Researcher: The target is a bacterial transcriptional regulator of the HxlR family: MATQQKSLCPINLALEVFGDRWSLLIVRDMMFAGKRHFREFLQSEEGISSNILTERLGKLVECGVLGKTDDPTHKQKAIYSLTPMGIDLLPVVTQIGIWGRKHTAATKASGAPAAALEKGGPPLQKKMRASLRKAHLGRADTA

The starting design is an antibody Fv: VH: QVQLQQSGAELVKPGASVKLSCKASGYTFTNHSMYWVKQRPGQGLEWIGEILPRSGLTNFNEKFKSKATLTVDKSSSTAYMQLSSLTSEDSAVYYCTRSRYSQYWGQGTLVTVSA VL: DIQMTQSPASLSVSVGETVTITCRASENIFLNVAWYQQKQGKSPQLLVYAAIILNDGVPSRFSGSGSGTQYSLKINSLQSEDFGSYYCQHHLGSRVTFGGGTKLEIK

Predicted complex (target, then binder):
């Protein structure tokens, strides 16, 4: 029996990283809601279960989208950070949000970050990227 | 058609408890968190906390964590806030509002704590 | 906790003037700012959300701006119906704070 070759299409390879129900929602919450801890991610209106959240955070760390460190103020609570690879998902999450606002029954509140980045254009998007770099990598973006 | 209808004004004695209600209509109740906000006469707005109706999970402003208890009844699409051990500092208008960035607010419930 | 410092606390201005109200957060809040108007005896009404997006039905003389830790609400060509109280609000993770408010009075 011939074996199936894995598609090397970059869209397919990207979907293997974040093409599930939850991975980009976690990234969205980190980028737009400033979420960093497990209990914060559980508070999504989409209602992710703790078992699924555990598995998805582990996958995203393993893939290099997220980093995980101990919270120095709460020894039992890890802090999750976007890596540079993770921060590069900002345009992806933004465009998914823009598409969703246009073609689905999205509410104004839930679509607001994407709408703001669309309206503010490249100058605001650059500031948002710099803010994410400072918050997650510990540095200011100094061109 | 989204409406948040709050229960009527309350006149209560110090040390008592009161339970306020906020009935939601015109949307899927479990798809949005419910916020509660306090406003004393002539004062600004204070966020009390939120409840996620699907899970029952709550988040509180630390100031109100021991004062307020948030619950929901999914079958009646109603959110509740119980205020305990009332003092004159608890005399205020209390609003419910649907999630962050909400254009939908209840009309407010006046609570007056008087001996 | 995130501190929100709103200024000024009150302002007396004439119809036709331009007003700017500011909110400064103690840390980056990533555009998670709303602005509300409240008339006496009424519920707050949303003016701006996500820092810069004007809510439907709000006159174009209102605008929001800012990023990072500093955000502003601007009212161009003030009208008599614009008096009242204004509040900024942030929502970041599970943290929510209102600014102290600005009373806008018509001179």
């Amino acid at each position: 029996m011939a074996t199936q070759q894995k598609s090397l299409c970059p869209i397919n390879l990207a979907l293997e990283v974040f093409g599930d129900r939850w991975s980009l929602l976690i990234v969205r919450d980190m980028m737009f809601a400033g979420k960093r801890h497990f209990r914060e991610f559980l508070q999504s209106e989409e209602g992710i279960s703790s078992n699924i959240l555990t598995e998805r955070l582990g996958k995203l760390v393993e893939c290099g989208v997220l980093g995980k460190t101990d919270d120095p103020t709460h020894k039992q609570k890890a802090i999750y950070s976007l890596t540079p690879m993770g921060i590069d998902l900002l345009p992806v999450v933004t465009q998914i949000g823009i598409w969703g606002r246009k073609h689905t029954a999205a509410t104004k509140a839930s679509g607001a970050p994407a709408a703001a980045l669309e309206k503010g254009g490249p100058p605001l998007q650059k500031k948002m990227r710099a803010s994410l770099r400072k918050a997650h990598l510990g540095r200011a973006d100094t061109a | 058609q989204v409406q948040l209808q709050q229960s009527g004004a309350e006149l209560v004695k110090p040390g008592a408890s009161v339970k306020l209600s906020c009935k939601a209509s015109g949307y899927t109740f479990t798809n949005h968190s419910m916020y509660w906000v306090k406003q004393r006469p002539g004062q600004g707005l204070e966020w009390i906390g939120e409840i996620l109706p699907r899970s029952g999970l709550t988040n509180f402003n630390e100031k109100f964590k021991s004062k307020a208890t948030l619950t929901v009844d999914k079958s009646s699409s109603t959110a509740y806030m119980q205020l305990s051990s009332l003092t004159s500092e608890d005399s205020a208008v209390y609003y419910c509002t649907r999630s962050r960035y909400s254009q939908y607010w209840g009309q407010g419930t006046l609570v007056t704590v008087s001996a | 906790d995130i501190q929100m410092t709103q200024s000024p606390a009150s302002l007396s201005v004439s119809v036709g003037e331009t007003v700017t109200i500011t909110c400064r957060a103690s840390e980056n809040i990533f555009l998670n700012v709303a602005w509300y108007q409240q008339k006496q005896g009424k519920s707050p009404q949303l003016l701006v959300y996500a820092a810069i997006i004007l809510n439907d039905g709000v006159p174009s003389r209102f605008s929001g701006s800012g990023s990072g830790t500093q955000y502003s609400l601007k009212i161009n060509s003030l009208q008599s119906e614009d008096f009242g109280s204004y509040y900024c609000q942030h929502h970041l993770g599970s943290r929510v704070t209102f600014g102290g408010g600005t009373k806008l009075e018509i001179k």

How does it sit on the target?

Modeller: All structures and binding effects here are computer predictions, not measurements. Numbering runs sequentially along each chain, and binder residues carry VH or VL. The VH loops meet the target around Q43 and E45, while VL CDR-L3 lies against its A33 and G34. VL CDR-L2 and VH Y101 cover the target's helical stretch from K108 to K119, and VL CDR-L1 reaches its L124 through A135.

Researcher: The first round is VL L92F, in CDR-L3, where leucine rests on the target's A33 and G34. Could it cost the binder some grip?

Modeller: No, the predicted grip tightens. Phenylalanine covers the same residues, and its flat ring may suit a surface with so little side chain. VH L52 also gains contact with the target's S44 and E45, and the VH T58 backbone bonds to its R39. This becomes the current lead.

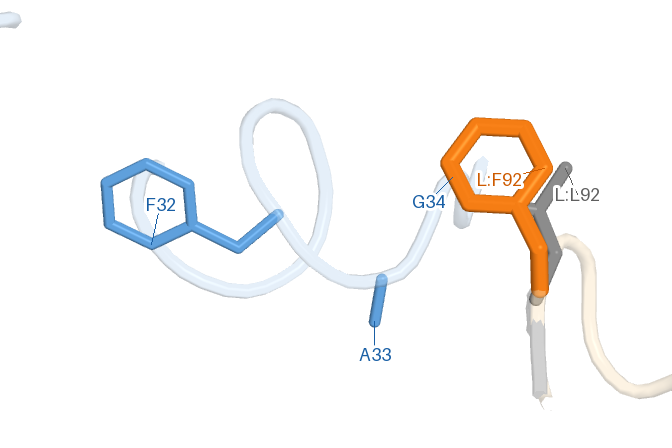
VL L92F beside the target's F32, A33 and G34, with the old side chain gray, the new one orange and target residues blue. The close-ups each come from a single predicted structure, whose polar contacts are dashed; only those that persist from model to model count as bonds in the text.

Researcher: Next come VL I53V and VL F92E. The isoleucine, in CDR-L2, touches the target's A112, A115 and A116, and the phenylalanine its A33 and G34. Any binding penalty?

Modeller: Yes, a large predicted penalty, and both are dropped. The complex has no reliable placement, so I can't describe new contacts. A charge against a nonpolar patch and a shorter side chain over the helix could each contribute.

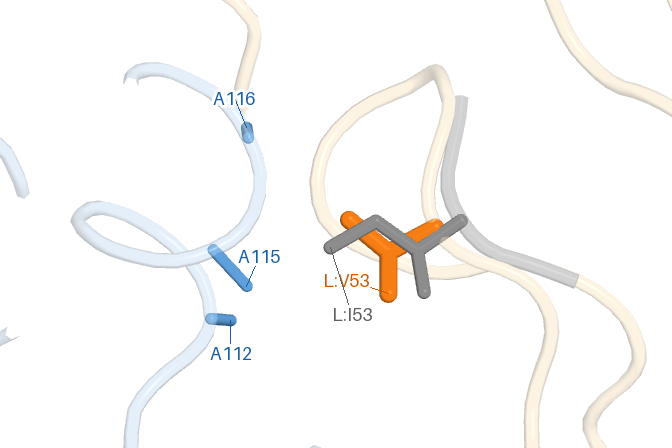
VL I53V with the target's A112, A115 and A116.

Researcher: VH Y101 in CDR-H3 lies on the target's A109 and A112. VL I52 in CDR-L2 lies on its A116 and K119, with a backbone hydrogen bond to the lysine. Do VH Y101E and VL I52E make a weaker binder?

Modeller: Yes, much weaker in the prediction, so the current lead stays. The glutamates only graze the target's A109 and K119, respectively, and VH L52 leaves its S44. This alanine-rich face probably wants nonpolar cover despite the nearby lysine, though I can't divide the blame.

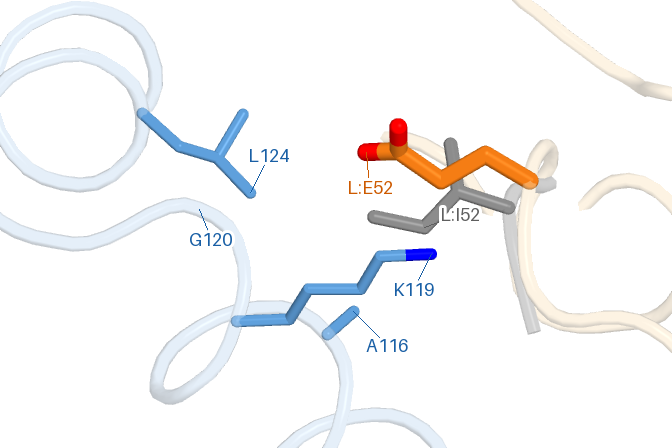
VL I52E with the target's A116, K119, G120 and L124.

Researcher: VL F30 in CDR-L1 sits against the target's M128, S131 and L132. Could VL F30E alone cost some grip?

Modeller: Yes, the modelled grip loosens, and it is discarded. Glutamate still reaches the target's M128 and hydrogen-bonds to S131, but loses L132. A polar bond apparently can't replace a ring on this hydrophobic patch.

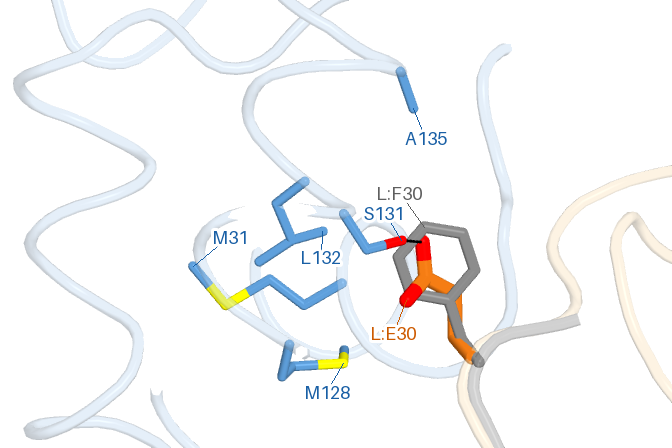
VL F30E with the target's M31, M128, S131, L132 and A135.

Researcher: Now VH S33N with VL G93A. The CDR-H1 serine hydrogen-bonds to the target's E45, and the CDR-L3 glycine pairs backbone to backbone with its A33. Any penalty?

Modeller: None; the prediction shows a bonus, and both join the current lead. Asparagine keeps a backbone bond to the target's E45 and adds bonds to the backbone and side chain of Q43. VH E50 and VH L57 also settle against that glutamine, although the VH L52 contact with S44 and the VH T58 bond to R39 go. Alanine preserves the backbone pairing. The longer amide may organize the site while alanine steadies its loop, but neither is tested alone.

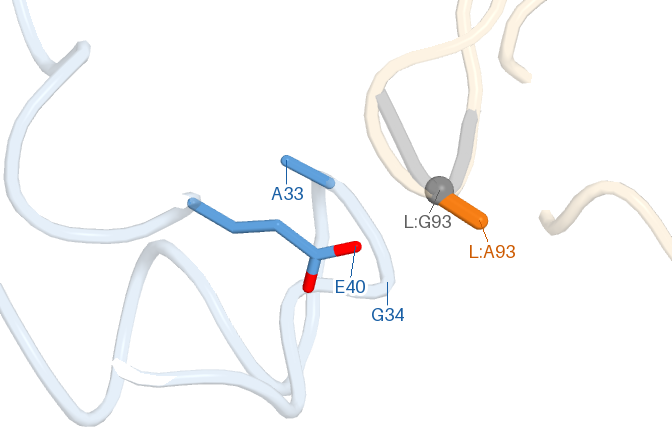
VL G93A with the target's A33, G34 and E40.

Researcher: VH N59 in CDR-H2 now just brushes the target's Q43, while VL F30 covers its M128, S131, L132 and A135. Do VH N59T and VL F30A weaken binding?

Modeller: Yes, predicted binding is weaker, and neither is kept. Threonine hydrogen-bonds to the target's Q43 and VH N33 gains contact with its E45, but alanine retains only M128. Losing the ring is the likelier cause, given the glutamate result there.

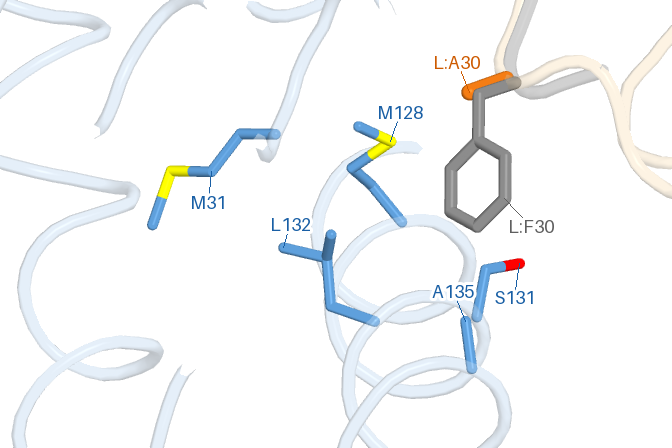
VL F30A with the target's M31, M128, S131, L132 and A135.

Researcher: VH H32 in CDR-H1 touches the target's E45, and VL N28 in CDR-L1 hydrogen-bonds to its S131. Could VH H32W with VL N28K cost grip?

Modeller: Yes, the computed grip loosens greatly, so both go. Tryptophan contacts the target's T107 instead. Lysine gives up the hydrogen bond and lands near the target's K134, while VL F30 slips off L132. Repulsion between the lysines is plausible, but the bulky tryptophan may share responsibility.

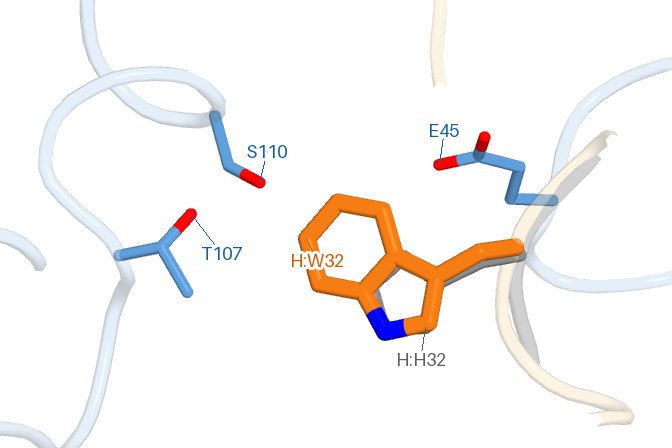
VH H32W with the target's E45, T107 and S110.

Researcher: VH L57 in CDR-H2 rests on the target's L42 and Q43, bonding to the latter through its backbone. VL F92 still covers the target's A33 and G34. Any penalty from VH L57F plus VL F92H?

Modeller: None to speak of in the prediction, and no bonus either, so the current lead stands. The new phenylalanine keeps the target's L42 and the backbone bond, while histidine only skims its F32, A33 and G34. The thinner contacts don't explain the even result.

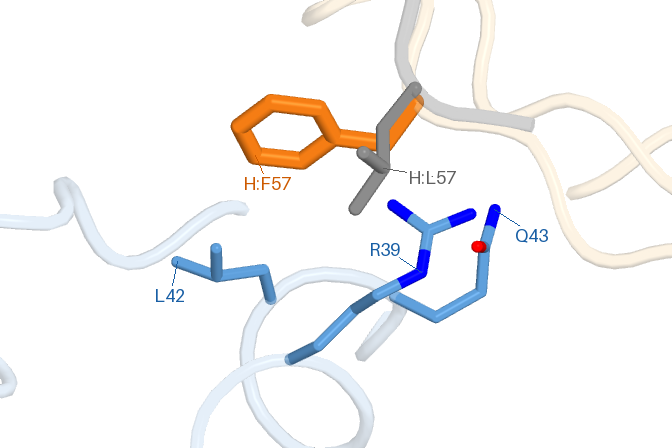
VH L57F with the target's R39, L42 and Q43.

Researcher: Take VH L57I, at that same position, with VH I51L, where the CDR-H2 isoleucine hardly reaches the target's Q43. Is that a weaker binder?

Modeller: No, predicted binding is essentially unchanged, and the pair isn't adopted. VH L51 stays peripheral. VH I57 keeps leucine's contacts and adds the target's R39, to which the VH T58 backbone bonds again, and VL I53 regains the target's A112. The extra contacts bring no evident gain, and VH 57 seems to accept several hydrophobic shapes.

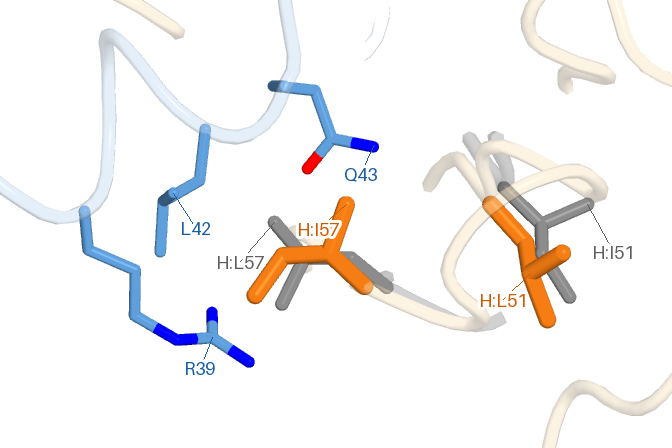
VH L57I and VH I51L with the target's R39, L42 and Q43.

Researcher: VL A93 holds the backbone pairing with the target's A33. Could VL A93V cost grip?

Modeller: Yes, the modelled grip loosens, so alanine stays. Valine keeps the pairing and touches the target's G34, and VH N33 gains contact with E45. But the target's Q43 loses a hydrogen bond from VH N33, another from VH L57, and its contact with VH E50. The branched side chain may nudge the binder enough to disturb the other chain.

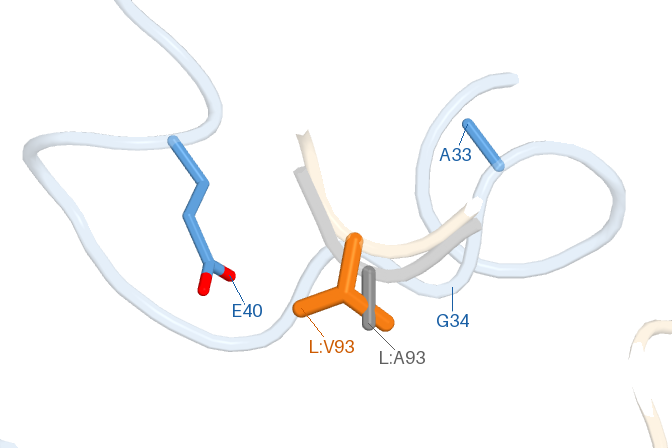
VL A93V with the target's A33, G34 and E40.

Researcher: VL I53 currently touches the target's A115 and A116, and VL F92 its A33 and G34. Any penalty from VL I53V with VL F92L?

Modeller: Yes, a predicted penalty, and both are rejected. Each keeps its partners; the VH T58 bond to the target's R39 returns, and VL S94 leaves its E40. Smaller side chains may cover the same surfaces less fully. That fits the first round's preference for phenylalanine over leucine, leaving valine's share uncertain.

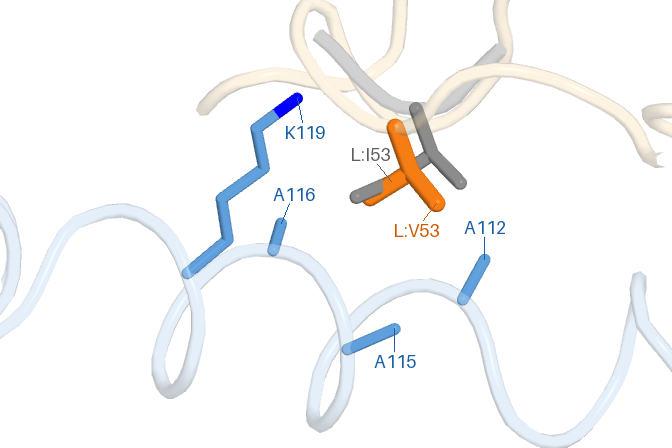
VL I53V with the target's A112, A115, A116 and K119.

Researcher: Now VH R54K, VH S99G and VL I53L. The CDR-H2 arginine grazes the target's E45, E46 and G47, the CDR-H3 serine hydrogen-bonds to its E45, and the isoleucine lies on its A115 and A116. A weaker binder?

Modeller: No, a stronger one by prediction, and all three enter the current lead. Lysine hydrogen-bonds to the target's E45 backbone, glycine makes no lasting contact, and leucine spreads over the target's A112, A115, A116 and K119. Branching farther from the backbone may let leucine cover more helix, but the credit belongs to the set.

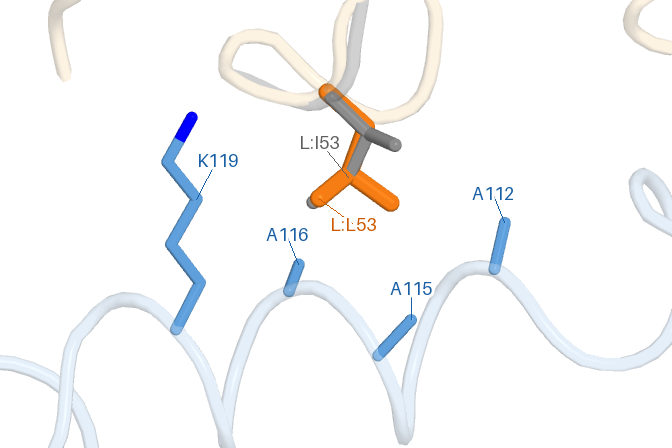
VL I53L with the target's A112, A115, A116 and K119.

Researcher: VH H32 now lightly touches the target's E45 and T107, VH L57 holds its L42 and Q43, and VL S94 in CDR-L3 rests on its E40. Could VH H32Y, VH L57N and VL S94H cost grip?

Modeller: Yes, the predicted grip loosens, and none is carried forward. Tyrosine lies on the target's E45, asparagine trades hydrophobic packing for a bond to the L42 backbone while keeping the one to Q43, and histidine reaches E40 and Q43. Lost packing or crowding near that glutamine could be responsible.

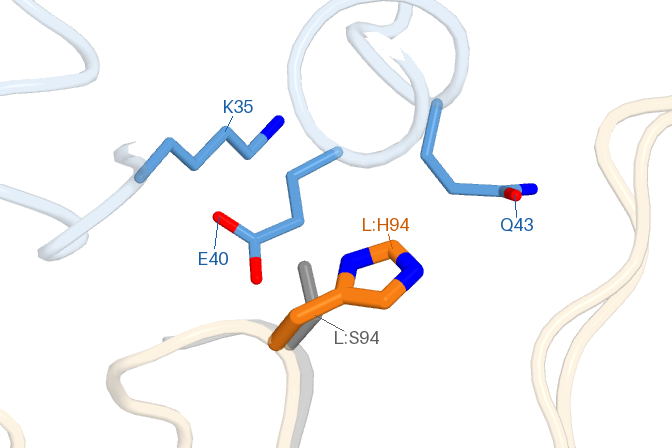
VL S94H with the target's K35, E40 and Q43.

Researcher: Any penalty from VL S94Y alone, replacing that serine on the target's E40?

Modeller: Yes, a large one in the prediction, so serine stays. Tyrosine contacts the target's E40 and Q43 and hydrogen-bonds to the glutamine, but VH N33 loses its bonds to Q43 and VH E50 loses contact with it. The ring seems to displace more useful partners.

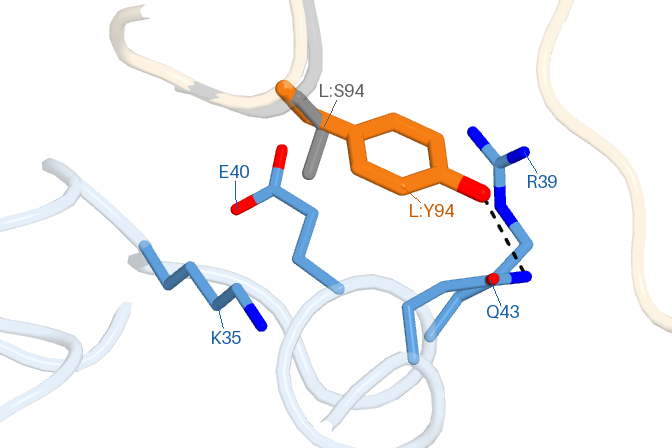
VL S94Y with the target's K35, R39, E40 and Q43.

Researcher: Which design comes out best overall?

Modeller: The lead from round twelve, carrying VH S33N, R54K and S99G, and VL I53L, L92F and G93A. It is predicted to bind far better than the start, with a confidently modelled interface. Its sequence is: VH: QVQLQQSGAELVKPGASVKLSCKASGYTFTNHNMYWVKQRPGQGLEWIGEILPKSGLTNFNEKFKSKATLTVDKSSSTAYMQLSSLTSEDSAVYYCTRGRYSQYWGQGTLVTVSA VL: DIQMTQSPASLSVSVGETVTITCRASENIFLNVAWYQQKQGKSPQLLVYAAILLNDGVPSRFSGSGSGTQYSLKINSLQSEDFGSYYCQHHFASRVTFGGGTKLEIK

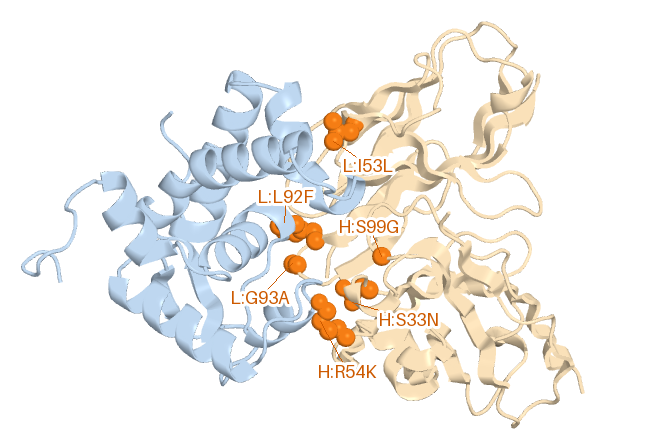
The whole final complex, with the target pale blue, the binder pale orange and side chains that differ from the start as orange spheres.

Researcher: What does this target want from a binder?

Modeller: The predictions favor hydrogen bonds around its Q43 and E45, supplied by VH N33, VH K54 and the backbone of a hydrophobic VH 57. Its helices suit nonpolar cover: an aromatic ring at VL 30 over M128 and L132, and VH Y101, VL I52 and VL L53 along the alanine-rich face. At its A33 and G34, they favor a ring at VL 92, followed by small residues at VL 93 and VL 94.

They disfavor glutamate on the nonpolar patches, shrinking VL 30, and probably positive charge near the target's K134. They also disfavor bulk at VL 93 or VL 94, where an added local contact can come at the expense of the network around the target's Q43.